# Mutations in a minibinder against a bacterial DUF4440 domain-containing protein

The target is a bacterial DUF4440 domain-containing protein.

Target sequence: MHTCRSSLIALVIALTTLASPGRAESPLARGVFEAESLFARTMADRDVKTFASFVAVDAVFFGGRGVLRGKAAIVEGWKPFFEGVEPPFSWKPEQVEVLDSGKLAHSSGPVLDPTGRRIATFNSVWRLERDGRWRVVFDKGCAVCDSLRAQ

Starting binder sequence: MSSRELARKLVKAAVEWVDEPKNDEKFRAAAEAGIEYAEKIGDEKLARRFRQSLLIYELLPAYAPGLLRNILLIVMKSGSEAGEFLEEEFG

A model of the two together, with the target as the first chain:
């Protein structure tokens, strides 16, 4: 059973430390948060071309049956998810951390089914590239799944 | 096959998958039985969701168990024959 645990339970109230001051005030962290949000929006918009524009040439995505290595393989592997009118899943960023260099960041948050119920946690690593854009260099999800018997 | 027979097939496959959740053949059998049932009863949205769970299973399997579980929960709460049979097994 794979779990990427966020601090689930009632500690949400103690998490009224709403934003660490650095995160809330960091233009770089906001930039990554926005990049991840726009990246997620490409799935909702069925826009594989814009999806591809967020993927670094040398990116590695962990598909679970092996790695998708490089932008061409990633776009080819993800293209089927963009077919049809309804996205198979959505995601949104909840947490962003930028390294002190300002060049590398991690983002994470929920992956949701079409009804908005959580099915996984995504984890993305972003690089600030020479053209001033954040591009994803690593992507990996962790399942969050309860059995029907646990209901 | 009748809708009732397909509902029983879906429930049997769902039970087998839930009891062995990492078994590839059982995931596929449950999703495929779901497609057949959904098509028989004319529920195109349900059929699409089962097909998408199978696509995700093949290409991004970490997201698939949650998708299939949630589709089965929808069926269980639907008031259909398949929903009644699922409720008997998991309710």
């Amino acid at each position: 059973m794979h779990t990427c645990r966020s601090s689930l339970i009632a500690l949400v109230i103690a998490l009224t430390t709403l934003a660490s001051p650095g995160r809330a005030e960091s233009p770089l962290a906001r930039g990554v948060f926005e990049a991840e949000s726009l990246f997620a929006r490409t799935m909702a918009d069925r826009d594989v071309k814009t999806f591809a524009s967020f993927v670094a040439v040398d990116a590695v995505f962990f598909g679970g049956r092996g790695v998708l290595r490089g932008k061409a393989a990633i776009v080819e592997g993800w293209k089927p998810f963009f077919e049809g009118v309804e996205p198979p899943f959505s995601w949104k960023p909840e947490q962003v951390e930028v390294l002190d260099s300002g060049k590398l960041a991690h983002s994470s948050g929920p992956v949701l089914d079409p009804t908005g119920r959580r099915i996984a946690t995504f984890n993305s690593v972003w690089r600030l590239e020479r053209d001033g854009r954040w591009r994803v260099v690593f992507d990996k999800g962790c399942a969050v799944c309860d059995s029907l018997r646990a209901q | 096959m009748s809708s009732r027979e397909l509902a029983r097939k879906l429930v049997k496959a769902a039970v087998e998958w839930v009891d062995e959740p990492k078994n590839d053949e059982k995931f596929r059998a449950a999703a495929e039985a779901g497609i057949e049932y959904a098509e028989k009863i004319g529920d195109e949205k349900l059929a699409r969701r089962f097909r998408q769970s199978l696509l995700i299973y093949e290409l991004l399997p970490a997201y698939a168990p949650g998708l299939l579980r949630n589709i089965l929960l929808i069926v269980m709460k639907s008031g259909s024959e398949a929903g009644e049979f699922l409720e008997e097994e998991f309710g």

All structures and outcomes here are computed predictions of the binding interface, not measurements.

## I56->V

Checked in silico, I56->V in binder helix 3 looks like an upgrade. Valine keeps the contacts that isoleucine makes with target F81, P88 and F89, and binder Y63 gains one with target G141. The smaller side chain may let the binder settle more closely against this hydrophobic patch. This candidate becomes the current lead.

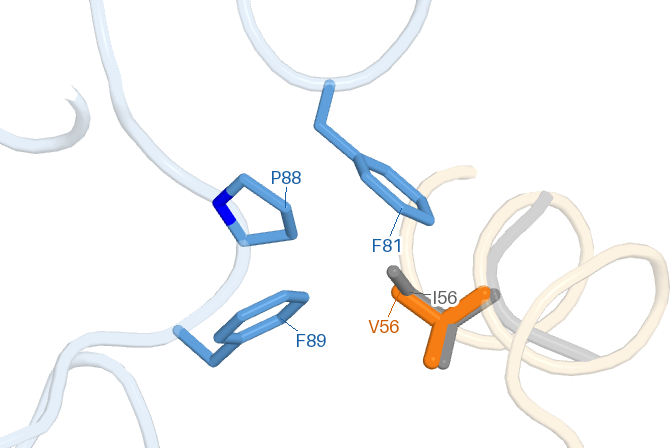
I56->V beside target F81, P88 and F89, with the old side chain in gray, the new one in orange and target residues in blue. Each close-up shows one of several predicted models, with close polar atoms joined by dashes; the text follows the consensus of the predictions, so the two can differ.

## L67->N

Against the target, L67->N in helix 4 makes for a far worse predicted binder. Leucine rests against target D113 and I119, whereas asparagine only grazes these residues and P88. Binder Y63 also loses its contact with G141. A polar amide is probably a poor substitute for nonpolar bulk beside I119, and the mutation is dropped.

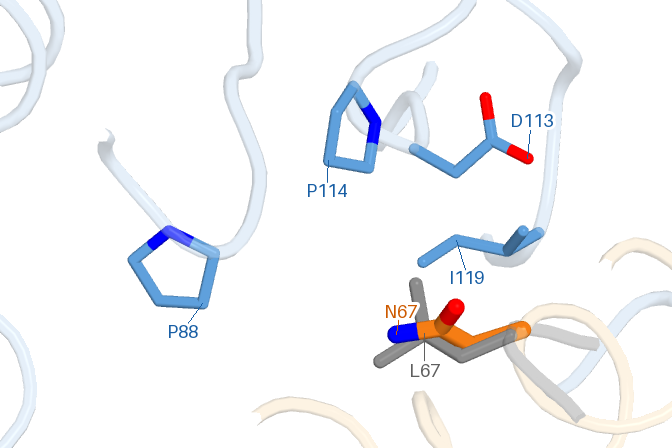
L67->N with target P88, D113, P114 and I119.

## L55->A

The computed reading of L55->A in helix 3 is a probable loss in affinity. Leucine covers P80 and F81 on a target helix, while alanine only just reaches F81. Binder L59 picks up target L68, but this apparently does not replace the lost hydrophobic contact. The current lead keeps L55.

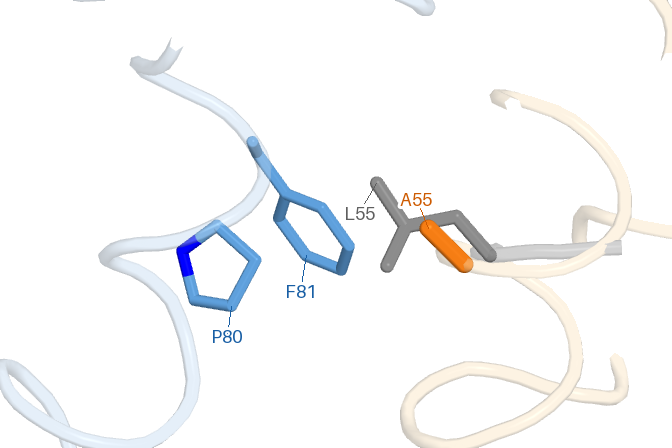
L55->A with target P80 and F81.

## Y57->M, A62->K, R69->I and L73->Q

For binding to the target, Y57->M in helix 3 with A62->K, R69->I and L73->Q in helix 4 is predicted to be harmful. M57 keeps a backbone hydrogen bond to target R65 but no longer lies against it, and K62 makes only glancing contacts. I69 stays beside target D146 and L148 but cannot form arginine's hydrogen bond to the D146 backbone. Q73 adds a hydrogen bond to target R117. The loss cannot be assigned to any one mutation, and none is kept.

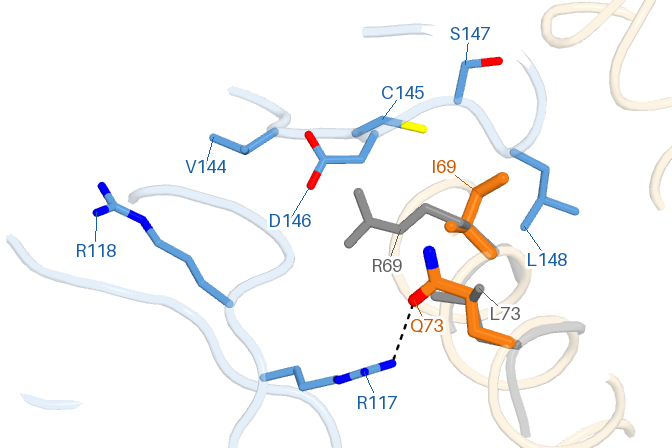
R69->I and L73->Q with target R117, D146, L148 and their neighbors.

## Y63->S

The predicted binding verdict for Y63->S in helix 4 is that it worsens. The tyrosine ring spans target F89, V111, A120 and G141, a largely nonpolar surface formed mostly by strands. Serine only brushes I119 and A120, probably leaving that surface poorly filled. Y63 stays.

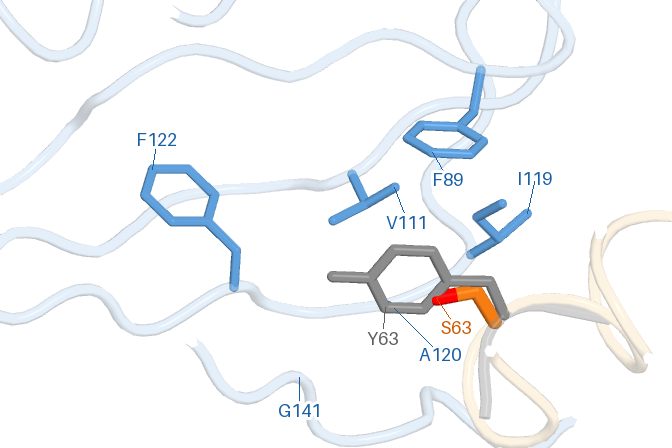
Y63->S with target F89, V111, I119, A120, F122 and G141.

## D24->A, L59->F, G66->D and E89->D

Checked in silico, the combination of D24->A (helix 2), L59->F (helix 3), G66->D (helix 4) and E89->D (helix 5) looks like a large downgrade. A24 gives up a salt bridge to target R65, although binder E58 forms one instead. F59 retains target F81 and adds a backbone hydrogen bond to G64. D66 places a charge against hydrophobic target I119, a plausible but unisolated cost, and D89 loses a faint contact with target R149. The set is discarded.

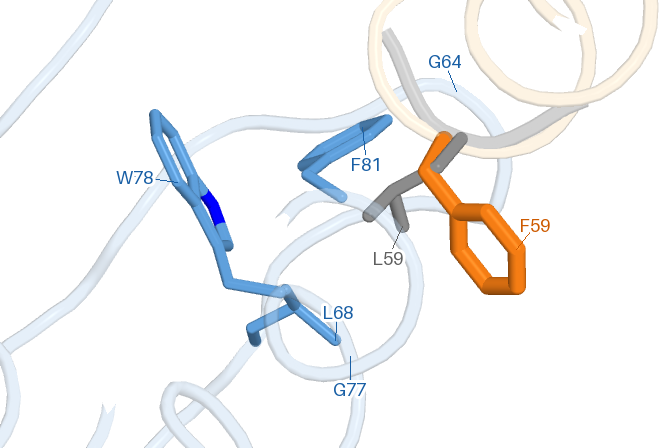
L59->F with target G64, L68, G77, W78 and F81.

## N70->D

Against the target, N70->D in helix 4 makes for a worse binder in the model. Asparagine hydrogen-bonds to target D113 and lies against R117. Aspartate occupies much the same space, but it cannot donate that bond and brings a negative charge close to D113. Both effects probably count against it, and N70 is retained.

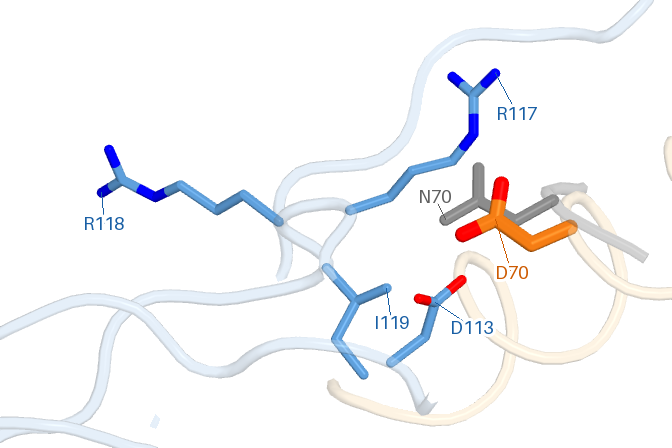
N70->D with target D113, R117, R118 and I119.

## R69->F

The prediction for R69->F in helix 4 is a probable loss in affinity. Phenylalanine preserves the contacts with target D146 and L148 but loses the hydrogen bond to the D146 backbone, as isoleucine does in the earlier combination. This suggests that bulk alone is insufficient here and that a hydrogen-bond donor matters. The current lead is unchanged.

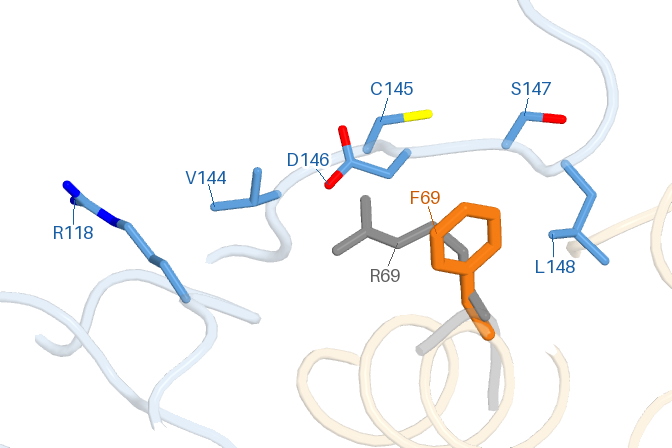
R69->F with target R118 and the stretch from V144 to L148.

## D24->L, L59->Y, L73->Q and F90->I

For binding to the target, D24->L (helix 2), L59->Y (helix 3), L73->Q (helix 4) and F90->I (helix 5) are together predicted to be harmful. The salt bridge to target R65 again passes from binder position 24 to E58, and binder Y57 loses its hold on R65. Y59 keeps target F81 and gains a backbone hydrogen bond to G64, Q73 bonds to target R117, and I90 maintains contact with target L148 and R149. Rearrangement around R65 may contribute, but the individual effects are unresolved. None is carried forward.

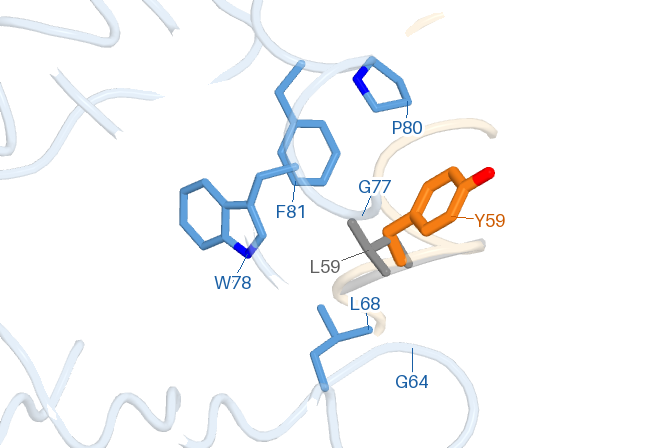
L59->Y with target G64, L68, G77, W78, P80 and F81.

## R49->L

The computed binding verdict for R49->L in helix 3 is essentially steady. Arginine only skims target P114 and T115, whereas leucine sits against P114. Meanwhile, binder R48 trades its salt bridge with target E86 for a simple contact. The gain and loss may cancel, and the mutation is not adopted.

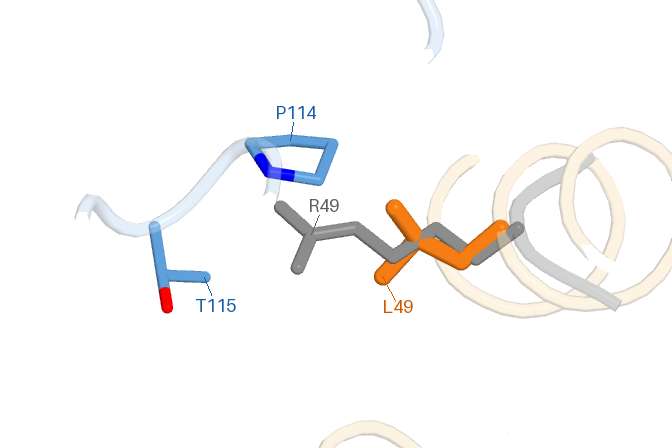
R49->L with target P114 and T115.

## N70->Y

Checked in silico, N70->Y in helix 4 looks like a downgrade. Tyrosine lies along target D113, P114 and T115 but gives up the hydrogen bond to D113 and the contact with R117. Binder L55 also loses target F81. Aspartate and tyrosine both forfeit the D113 bond, which points to that bond as the reason asparagine is preferred. N70 remains.

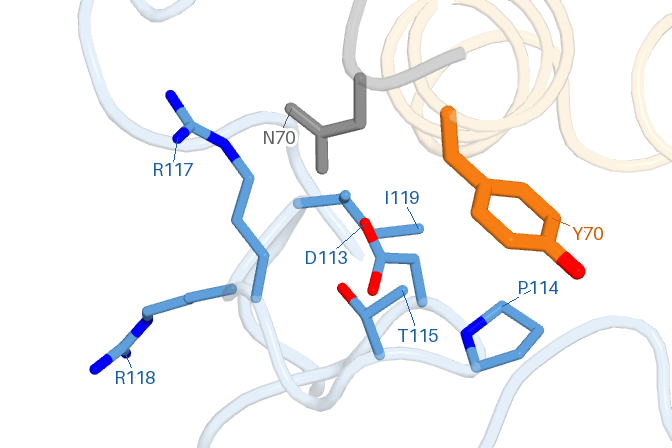
N70->Y with target D113, P114, T115, R117, R118 and I119.

## Q52->L, E58->D, L60->K and F90->Y

Against the target, Q52->L and E58->D (helix 3), L60->K (the following loop) and F90->Y (helix 5) make for a far worse predicted binder. L52 keeps target P88 but loses the hydrogen bond to the E86 backbone, and D58 loses a light contact with target R65. K60 forms a salt bridge with target D139, yet it loses F89 and carries a charge alongside aromatic W78 and F81. Y90 disengages from target L148 and R149, while binder V18 and D19 also lose R149. Either the misplaced charge or this detachment could be costly, and the candidate is set aside.

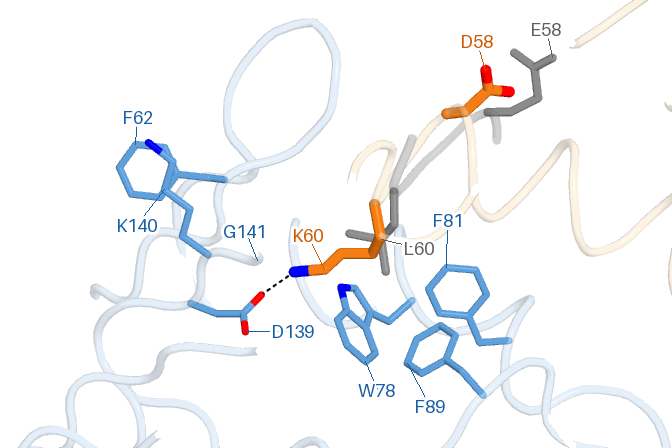
L60->K and E58->D with target F62, W78, F81, F89 and D139 to G141.

## L67->S

The model reads L67->S in helix 4 as a probable large loss in affinity. Serine loses leucine's contact with target D113 and scarcely reaches I119, and binder V56 loses target P88. The similar result with asparagine supports the inference that this position needs a sizeable nonpolar side chain. L67 stays.

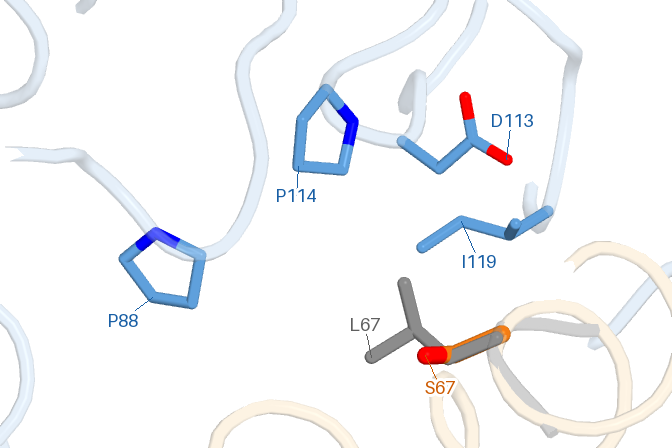
L67->S with target P88, D113, P114 and I119.

## I74->L

For binding to the target, I74->L in helix 4 is predicted to be inconsequential. Both isomers make only marginal contact with target T115, so the exchange alters little. Binder K77 comes near the like-charged target R117 without an evident net cost. The current lead is retained.

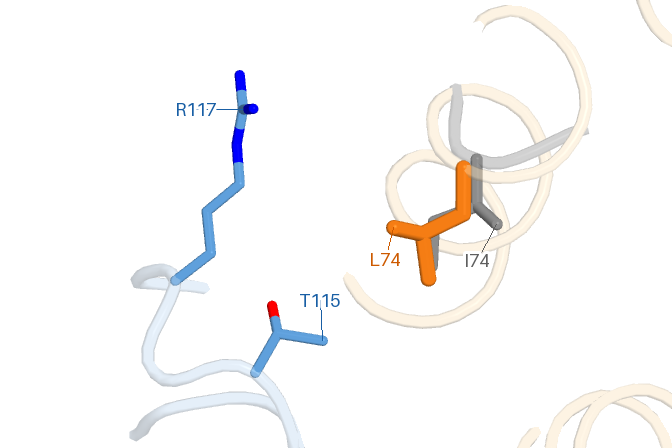
I74->L with target T115 and R117.

## R49->H, Q52->Y, P65->L and I74->R

The predicted binding verdict for R49->H and Q52->Y in helix 3 with P65->L and I74->R in helix 4 is that it improves. H49 settles against target P114. Y52 gives up the hydrogen bond to the target E86 backbone but spreads across E86, P88 and P114, where prolines offer good surfaces for an aromatic ring. R74 forms a salt bridge with target D113 and sits against T115, while position 65 has no stable target contact before or after. Better coverage of these target loops probably explains the gain, although no mutation is isolated. This candidate becomes the current lead.

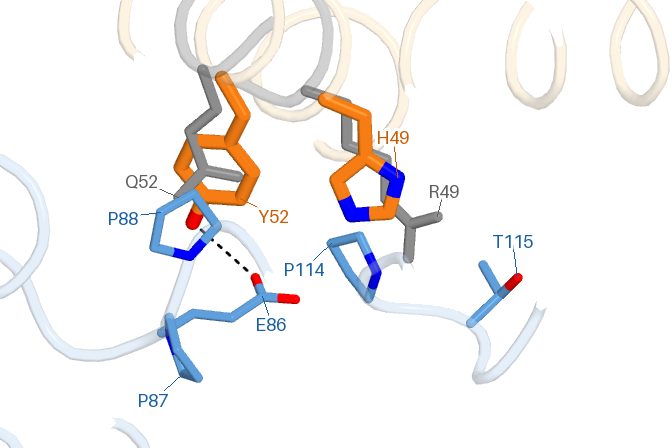
Q52->Y and R49->H with target E86, P87, P88, P114 and T115.

## Y57->M, A62->V, L72->M and F90->M

Checked in silico, Y57->M (helix 3), A62->V and L72->M (helix 4) and F90->M (helix 5) together look like a wash. M57 makes a backbone hydrogen bond to target R65, which tyrosine only grazes in the current lead. V62 adds target C142 to alanine's contact with A143. M72 keeps target L148, but M90 holds L148 and R149 more loosely than phenylalanine does. Small gains and losses may offset each other, and the set is not adopted.

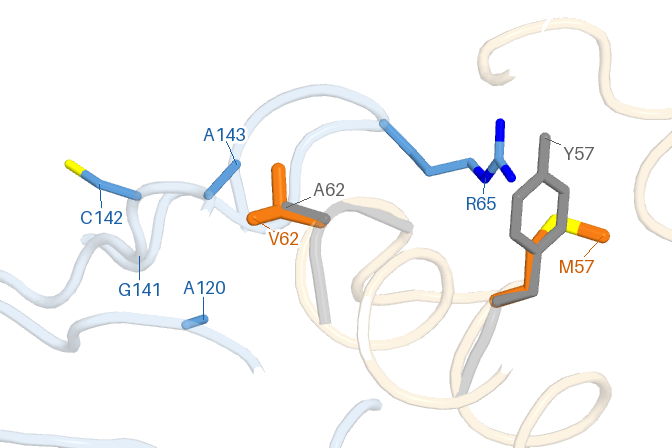
A62->V and Y57->M with target R65, A120, G141, C142 and A143.

## R69->H

Against the target, R69->H in helix 4 leaves predicted binding about unchanged. In the current lead, arginine forms a salt bridge with target D146 but also sits near the like-charged R117. Histidine sheds both interactions, keeps D146 and L148, and adds C145. Unlike phenylalanine and isoleucine, it preserves the hydrogen bond to the D146 backbone, suggesting that this bond matters more than the charge. R69 is retained.

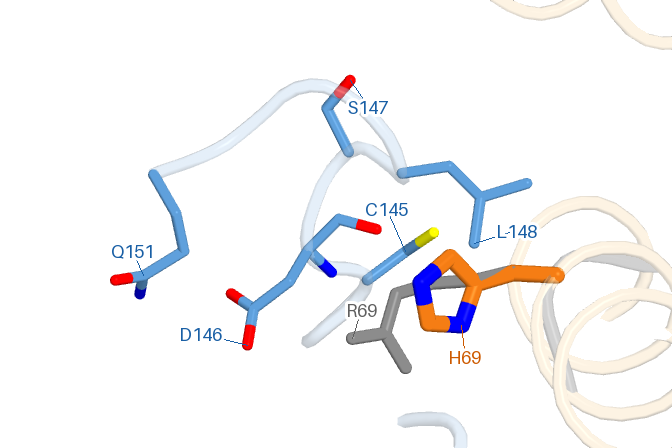
R69->H with target C145, D146, S147, L148 and Q151.

## Final design

The best design overall carries I56->V together with R49->H, Q52->Y, P65->L and I74->R. It is predicted to bind far better than the starting design, and its interface is modelled with confidence.

Final binder sequence: MSSRELARKLVKAAVEWVDEPKNDEKFRAAAEAGIEYAEKIGDEKLARHFRYSLLVYELLPAYALGLLRNILLRVMKSGSEAGEFLEEEFG

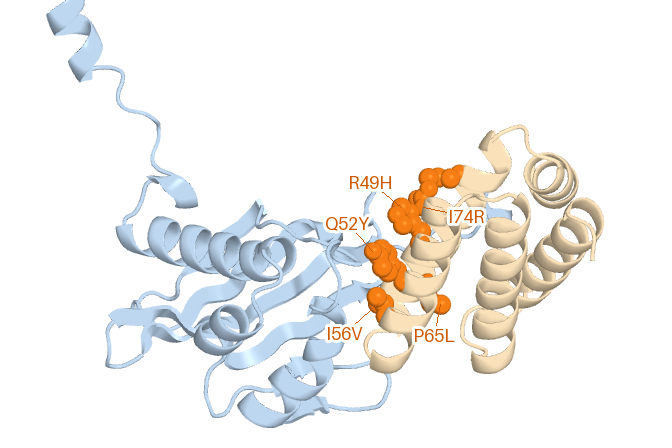
The whole final complex, with the target in pale blue, the binder in pale orange and side chains that differ from the start as orange spheres.

## What the target wants from a binder

The predictions favor a hydrophobic center built from binder helices 3 and 4 and the loop between them. L55, V56, L59 and L60 cover the target patch around W78, F81 and F89, with valine preferred to isoleucine at position 56. A large ring at position 63 spans target F89, V111 and A120, and leucine at 67 covers I119. Binder V18, L72, L73 and F90 add nonpolar contact with target L148.

Around this center, the predictions favor well-placed hydrogen-bond donors: asparagine at binder position 70 for target D113, and arginine or histidine at 69 for the D146 backbone. Binder H49 and Y52 against the target prolines and R74 beside D113 are favored as part of a group, so their separate value is uncertain.

The predictions disfavor small polar residues at binder position 67 most clearly, followed by truncation at 55 or 63, an acid or bulky ring at 70, and a purely hydrophobic residue at 69. Charges at 60 or 66 and aromatic rings at 59 also warrant caution, although they appear only in combinations.